Mutating a nanobody against a bacterial HEPN domain-containing protein

The starting design is a 115-residue nanobody that sits against a largely helical face of a bacterial HEPN domain-containing protein. All structures and binding effects here are computed rather than measured, and may be mistaken.

Target sequence: MKTPYQKLLKEGKIKIHHASAEEIKDVLKIADRDIGFAKSAIAYDWDWAFNIAYNAALSASRAYMYREGYRPASAESHKTVWSFMLLALPKEHHDRSHFFNRMRIKRNSNLYDHAGLISETEGRQIIRSAEKHIAAIKKLI

Starting nanobody: EVQLVESGGGLVQTGDSLRLSCAASGSTFPPLYMAWFRQAPGKQRELVARVTLRGSTIYADFAKVRFTISRDTAKQTVYLQMSSLRPEDTAVYYCAVITRRNLYWGQGTQVTVSS

This is the structural model for those sequences.
């Protein structure tokens, strides 16, 4: 009833996690650091900029999961993070959560099957989206 | 999972050379992309160079002439050969890799170039 996350818990995709305020703050610092790196990389390598910005958004989302009392069962389970964010965030942020899930799929398919296919436009778009996401998360925490 | 261990940093004088190494362990597949980034005091971390599994390289403008990135895929190791070092190259140098699943960062190695 109070936890819309019951399916994810029952499937073992997330676990209860009692994060401290300091732990949450530290994870957000990783997101801030990484978005800065993505902005540096976009001038030279769109694949790197894309992946770093994606990771920044993922880290901010993990901080929100911690604030909600959970963590992913596996650090490599990116799909679970985006599924959680769709359940946890107000509707006004759902489009961005769907966007990052599409970027997860694109990363997995295009980077490893067709390396070098991230365009400058795509790299700049994910950077902007990650900045908005990080800012939104900071307001909600 | 994947662990990155950088080495080769240190204190050198202007004009010296250094070779940085970063070994990736814990992966069953070679990293697709390997890179060096650096972060000087008070500045943001910036790309120095990267190399793909197929050997394609990109360099930042400041690195194009003086630095060479290479990799040994059998050892899962990336190198940065730095020549004609200048005080402005003083920074913590970080290894980064992209694998099939994730992006990983090393802990960094300090390079200090004195006058």
């Amino acid at each position: 009833m109070k936890t819309p996350y019951q399916k994810l818990l029952k499937e073992g995709k997330i676990k209860i996690h009692h994060a401290s305020a300091e732990e949450i703050k530290d994870v957000l610092k990783i997101a801030d650091r990484d978005i800065g790196f993505a902005k540096s990389a976009i001038a030279y390598d769109w694949d790197w900029a894309f992946n770093i910005a994606y990771n920044a958004a993922l880290s901010a989302s993990r901080a929100y999961m911690y604030r909600e009392g959970y963590r992913p069962a596996s650090a490599e389970s990116h799909k679970t993070v985006w599924s959680f964010m769709l359940l946890a965030l107000p509707k006004e942020h759902h489009d961005r959560s769907h966007f990052f899930n599409r970027m997860r799929i694109k990363r997995n398919s295009n980077l490893y099957d067709h390396a070098g296919l991230i365009s400058e436009t795509e790299g700049r778009q994910i950077i902007r989206s990650a900045e908005k996401h990080i800012a939104a998360i900071k307001k909600l925490i | 999972e994947v662990q990155l261990v950088e080495s080769g940093g240190g204190l050198v004088q202007t004009g010296d050379s250094l070779r940085l190494s970063c070994a990736a362990s814990g992966s069953t597949f070679p990293p697709l992309y390997m890179a060096w980034f650096r972060q000087a005091p008070g500045k943001q971390r910036e790309l120095v160079a990267r190399v793909t599994l197929r050997g394609s390289t990109i360099y930042a403008d400041f690195a194009k002439v003086r630095f060479t990135i290479s990799r040994d895929t059998a050892k899962q190791t990336v190198y940065l050969q730095m020549s004609s070092l200048r005080p402005e190259d003083t920074a913590v140098y970080y290894c980064a890799v992209i694998t099939r699943r994730n992006l990983y960062w090393g802990q960094g190695t300090q390079v200090t170039v004195s006058s």

Numbering runs sequentially along each chain and follows no antibody scheme. The target's Trp48 lies at the centre of the interface, surrounded by binder residues from all three CDR loops and the framework. To one side, CDR2 meets target Tyr44 and Asp45. To the other, CDR3 reaches target Glu76 and Arg107.

Round 1 makes Leu32Ile, and in this variant the binder's predicted hold on the target is weaker. Both side chains at this CDR1 position rest against target Leu111 and Tyr112, so the contacts do not explain the loss. The starting sequence remains the working design, the one on which the next mutation is made.

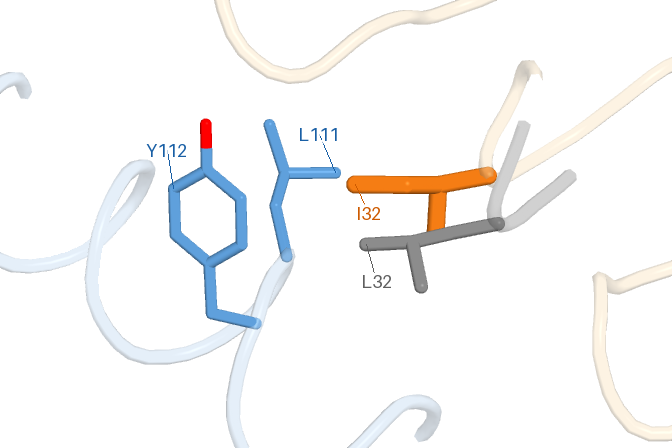
Leu32Ile, with the old side chain in gray, the new one in orange, and target Leu111 and Tyr112 in blue. Here and below, any dashes link polar atoms that lie close in one sampled model; the text follows the consensus of the predictions, so the two can differ.

Round 2 tries Arg100Ser, which seems to help predicted binding. In CDR3, serine keeps arginine's backbone hydrogen bond to target Arg107 and its contact with Tyr112, suggesting that a long cationic side chain is unnecessary here. The neighbouring binder Arg101 loses its salt bridge to target Glu76, so the gain has no obvious source in the contacts. Ser100 joins the working design.

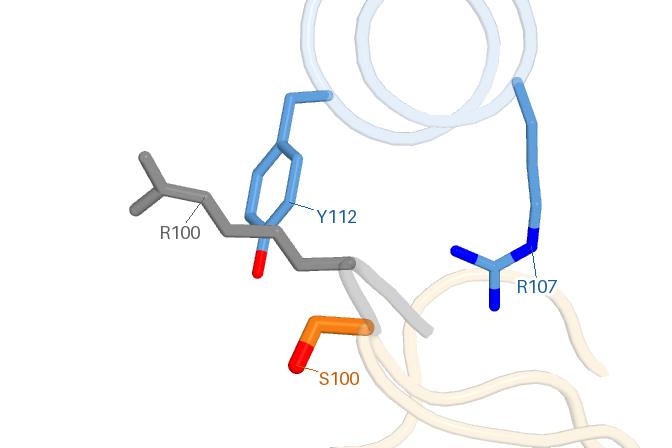
Arg100Ser beside target Arg107 and Tyr112.

With Thr99Val in round 3, the modelled binder may well bind far less avidly. Thr99 in CDR3 hydrogen-bonds through its backbone to target Arg107, while the variant cannot be reliably placed on the target. Valine is similar in shape but has a methyl in place of the hydroxyl, which may have supported the loop's conformation. Threonine stays.

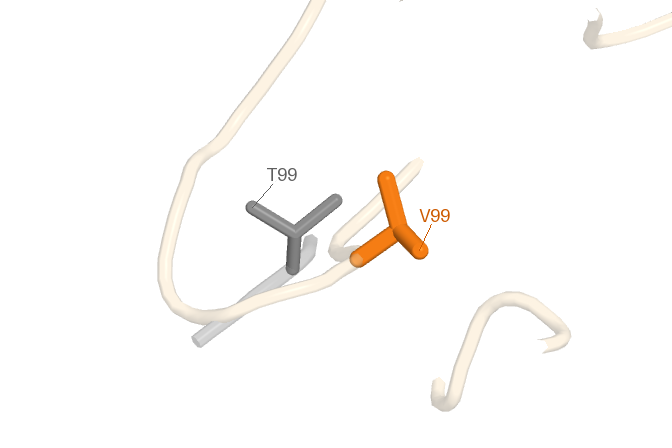
Thr99Val, with no target residue near enough to be drawn.

Round 4's binder, with Arg50Phe, Arg54Phe and Leu103Ile, is a far weaker predicted hit than the working design. In CDR2, Arg50 lies against target Trp48 and forms a salt bridge with Asp45, while Arg54 only grazes target Asp113. In CDR3, Leu103 nestles against target Trp48, Ile52 and Asn55. The variant has no dependable binding arrangement to compare. Phenylalanine cannot replace a salt bridge, but no single mutation can be blamed, and all three are dropped.

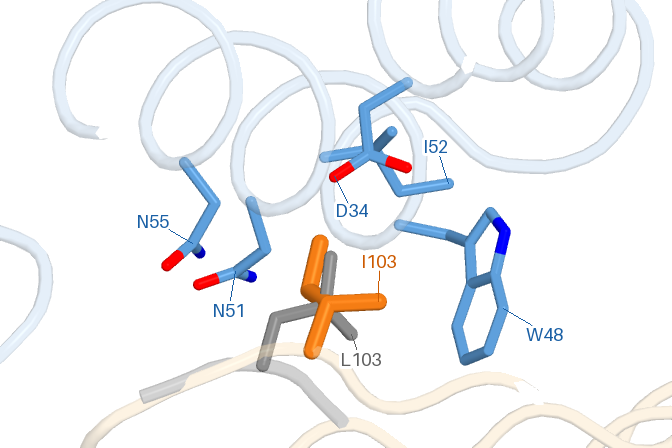
Leu103Ile among target Asp34, Trp48, Asn51, Ile52 and Asn55.

In round 5, Leu32Ile, now alongside Ser100, is expected to weaken binding. Leucine touches target Leu111 and Tyr112, whereas isoleucine reaches only Leu111. Since round 1 suffers without losing that contact, a subtler cost of branching near the backbone may be involved. Leucine stays.

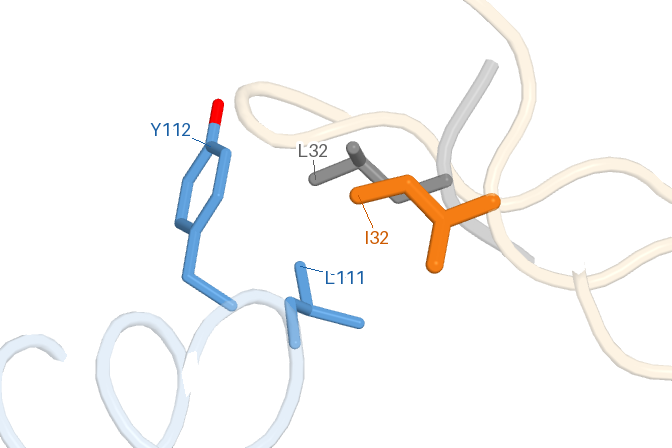
Leu32Ile beside target Leu111 and Tyr112.

Where Tyr33Leu and Ser100Thr are made, in round 6, predicted affinity drops sharply. Tyr33 in CDR1 hydrogen-bonds to target Asp47 and Asn110 and leans on Trp48 and Leu111. Leucine still touches Asp47 and Trp48, but offers the acid no polar partner. Binder Thr100 keeps the backbone bond to target Arg107 but loses Tyr112, and binder Ile98 parts from target Leu111. Either mutation could be responsible, and neither is kept.

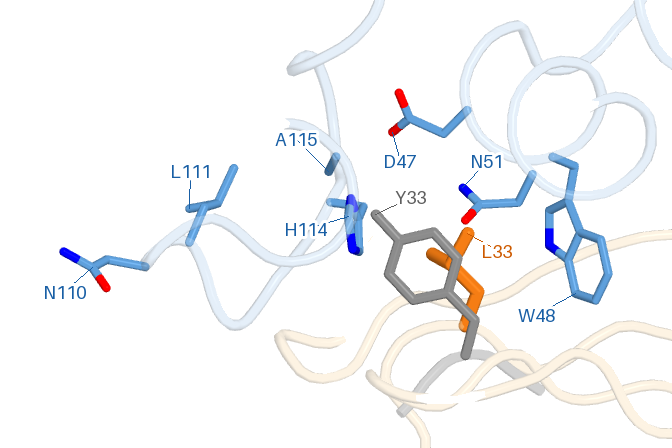
Tyr33Leu with target residues including Asp47, Trp48, Asn110 and Leu111.

In round 7's Ile98Leu variant, the binder's computed hold is about the same. Both isomers at this CDR3 position touch target Trp48, Asn51 and Leu111, so similar hydrophobic bulk appears to serve equally well. The working design keeps isoleucine.

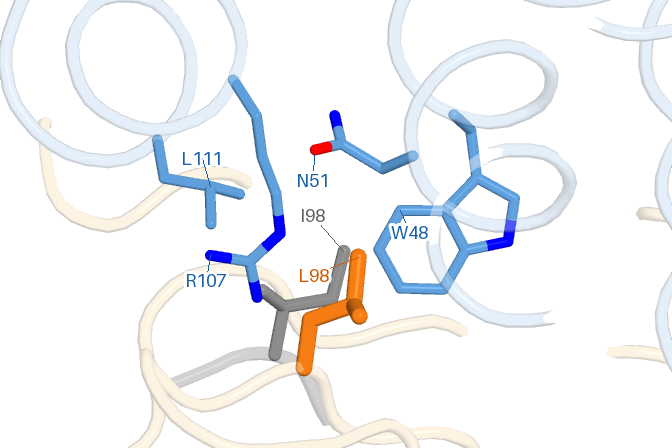
Ile98Leu among target Trp48, Asn51, Arg107 and Leu111.

Round 8 pairs Tyr33Lys with Arg54Lys, which seems to help predicted binding greatly. Lys33 gives up tyrosine's contacts with target Asn110 and Leu111, but stays against Trp48 and forms a salt bridge with Asp47. Lysine plausibly suits this spot because its hydrocarbon stem can lie along the ring while its charged tip meets the acid.

Lys54 has no lasting contact, where arginine brushed target Asp113. In the binder's framework, Phe37 gains contact with the target's own Phe37, and Arg45 trades a backbone bond to target Ser40 for contacts with Arg33 and Gly36. Binder Ile98 loses target Leu111. The salt bridge is an attractive explanation, though neither mutation is tested alone. Both are carried forward.

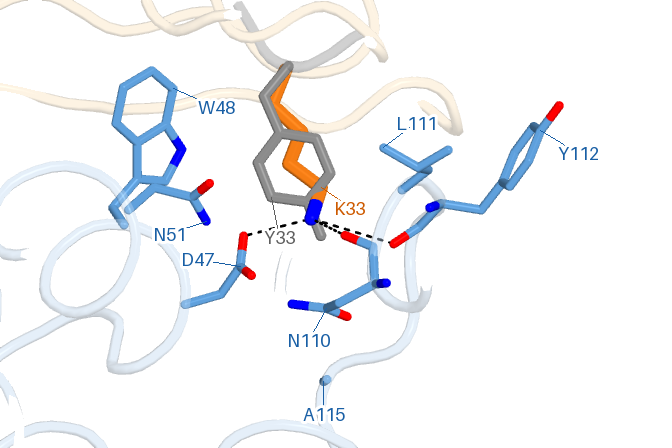
Tyr33Lys with target residues including Asp47, Trp48, Asn110 and Leu111.

With Ile98Val and Asn102Lys in round 9, the modelled binder may well bind much less avidly. In the working design's CDR3, Ile98 touches target Trp48 and Asn51, while Asn102 meets target Glu76 and hydrogen-bonds to His78 and, through its backbone, Arg107. No trustworthy complex emerges for the variant. Valine may be too small, or lysine may sit badly near the positive Arg107. Both are discarded.

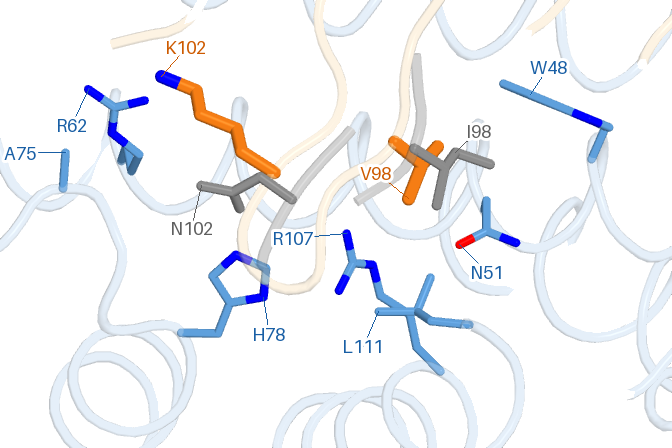
Ile98Val and Asn102Lys with target residues including Trp48, Asn51, His78 and Arg107.

Round 10's binder, with Leu32Asn and Leu103Phe, is predicted to be far weaker than the working design. The polar Asn32 loses leucine's hydrophobic contact with target Leu111. The bulkier Phe103 keeps target Ile52 and Asn55 but exchanges Asn51 for Trp48. Elsewhere, binder Lys33 gains a salt bridge to target Asp45, binder Asp61 loses packing against target Tyr44, and a backbone bond to target Arg107 shifts from binder Ser100 to Arg101. An added salt bridge evidently does not guarantee a better design, and neither mutation is kept.

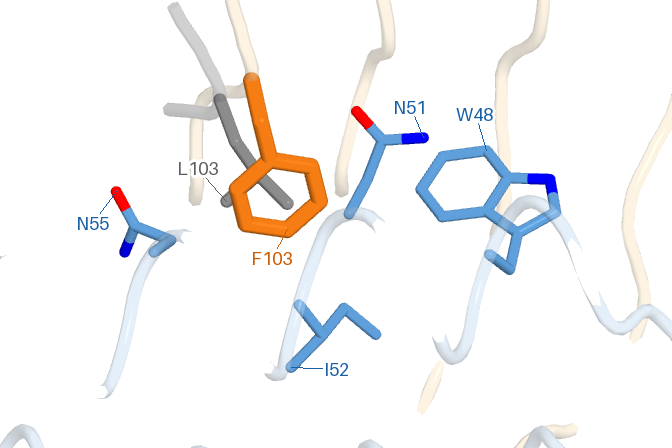
Leu103Phe among target Trp48, Asn51, Ile52 and Asn55.

In round 11, Leu32Tyr and Leu103Ile are expected to weaken binding greatly. Tyr32 still touches target Leu111, while Ile103 keeps target Asn51 and Ile52 but loses Asn55. Hydrogen bonds from binder Asn102 to target Arg107 and from binder Tyr104 to target Glu76 also disappear. Isoleucine's branching may disturb CDR3, though tyrosine could contribute too. The working design is unchanged.

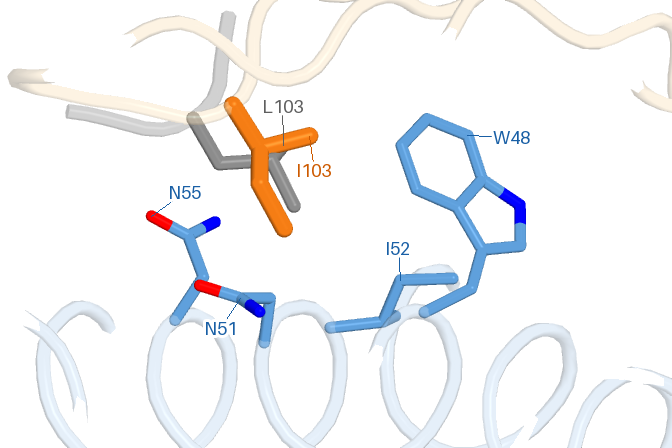
Leu103Ile among target Trp48, Asn51, Ile52 and Asn55.

Where round 12 makes Phe29Leu, Tyr59Ile and Tyr104Arg, predicted affinity is roughly preserved. Position 29 in CDR1 has no persistent contact before or after, and position 59 in CDR2 only skims target Tyr44 either way. In CDR3, Arg104 loses tyrosine's hydrogen bond to target Glu76, and Asn102 loses its bond to target His78. Those bonds seem dispensable in this combination, but none of the mutations is adopted.

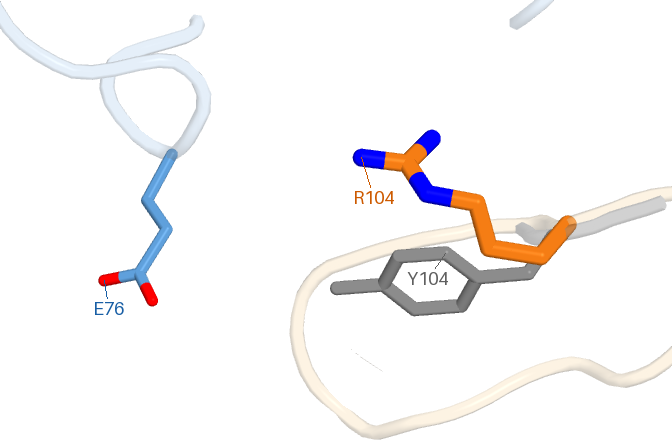
Tyr104Arg near target Glu76.

Round 13 combines Leu32Ile, Thr52Arg and Asn102Ser, and the binder's predicted hold is stronger. Thr52 in CDR2 has no regular partner, but the longer, positive arginine forms a salt bridge with target Asp45 and a hydrogen bond to the backbone of His114. Ser102 keeps asparagine's bonds to target His78 and Arg107 while giving up Glu76. Ile32 touches target Tyr112 as well as Leu111, and binder Lys33 also reaches Leu111.

All three enter the working design. Leu32Ile alone is unfavourable in earlier rounds, so it may either suit its new surroundings or be carried by its companions.

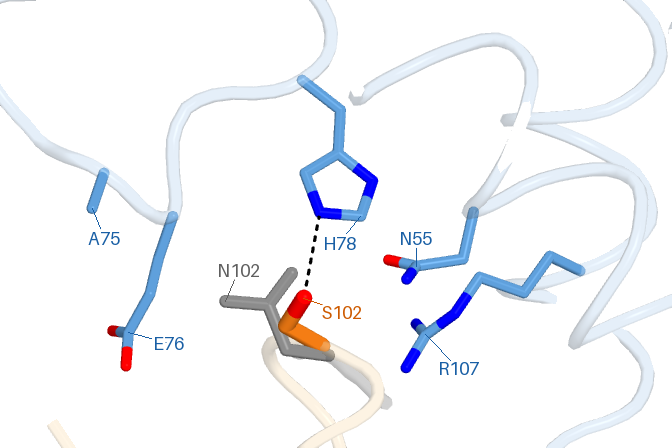
Asn102Ser among target Asn55, Ala75, Glu76, His78 and Arg107.

With Arg50Tyr and Tyr104Phe in round 14, the modelled binder may well bind far less avidly. Tyr50 still touches target Asp45 and Trp48, but a hydrogen bond replaces the salt bridge. Phe104 lacks the hydroxyl and loses the bond to target Glu76. Binder Lys33 loses a bond to target Asn110, and binder Ile58 and Asp61 lose interactions with target Tyr44, although binder Arg45 regains its bond to target Ser40. Because round 12 tolerates losing Tyr104, the missing charge at position 50 is the likelier cause. Neither mutation is kept.

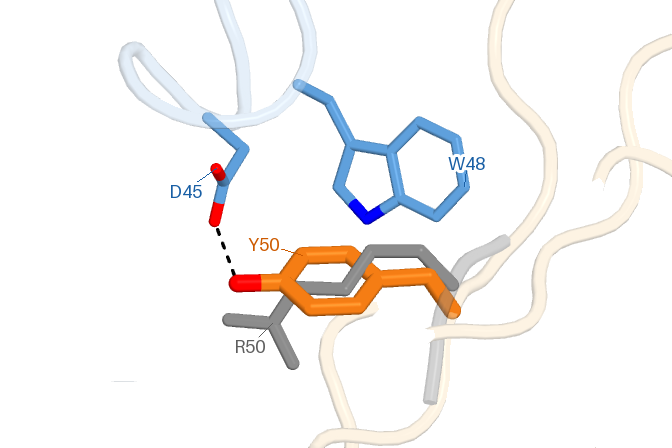
Arg50Tyr beside target Asp45 and Trp48.

In round 15, Ala35Asp is expected to weaken binding severely. Ala35 in CDR1 sits against target Trp48, and the variant finds no convincing placement. Burying a larger, charged group against that ring, near the acidic target Asp45 and Asp47, is probably costly. Alanine stays.

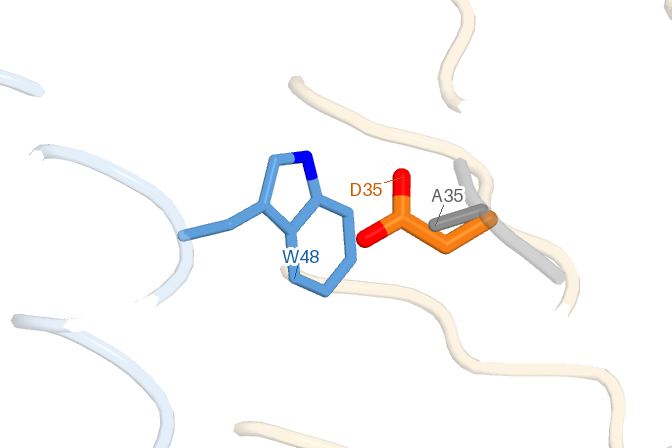
Ala35Asp, laid onto the earlier design's pose, beside target Trp48.

The best design overall comes from round 13 and is predicted to bind far better than the start. It carries Leu32Ile, Tyr33Lys, Thr52Arg, Arg54Lys, Arg100Ser and Asn102Ser.

Final nanobody: EVQLVESGGGLVQTGDSLRLSCAASGSTFPPIKMAWFRQAPGKQRELVARVRLKGSTIYADFAKVRFTISRDTAKQTVYLQMSSLRPEDTAVYYCAVITSRSLYWGQGTQVTVSS

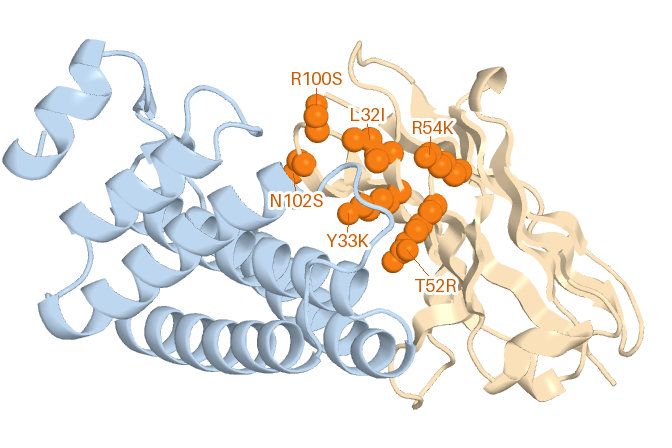
The final complex, with the target in pale blue, the binder in pale orange and the side chains that differ from the start as orange spheres.

Against this target, the predictions favour a snug hydrophobic centre around its Trp48 and Ile52, supplied by the binder's small Ala35, aromatic Phe37, isoleucine or leucine at 98, and Leu103. Beside that centre, they favour long, positive side chains at binder positions 33, 50 and 52, facing target Asp47 and Asp45. An aliphatic residue at binder position 32 covers target Leu111, with the choice of isomer possibly depending on its neighbours. In CDR3, they favour the small, polar Thr99, Ser100 and Ser102, whose backbone engages target Arg107.

The clearest things to avoid are aspartate at binder position 35 and valine at 99. Aromatic replacements for Arg50, and isoleucine or phenylalanine at 103, also fare badly in the predictions, though always alongside other mutations.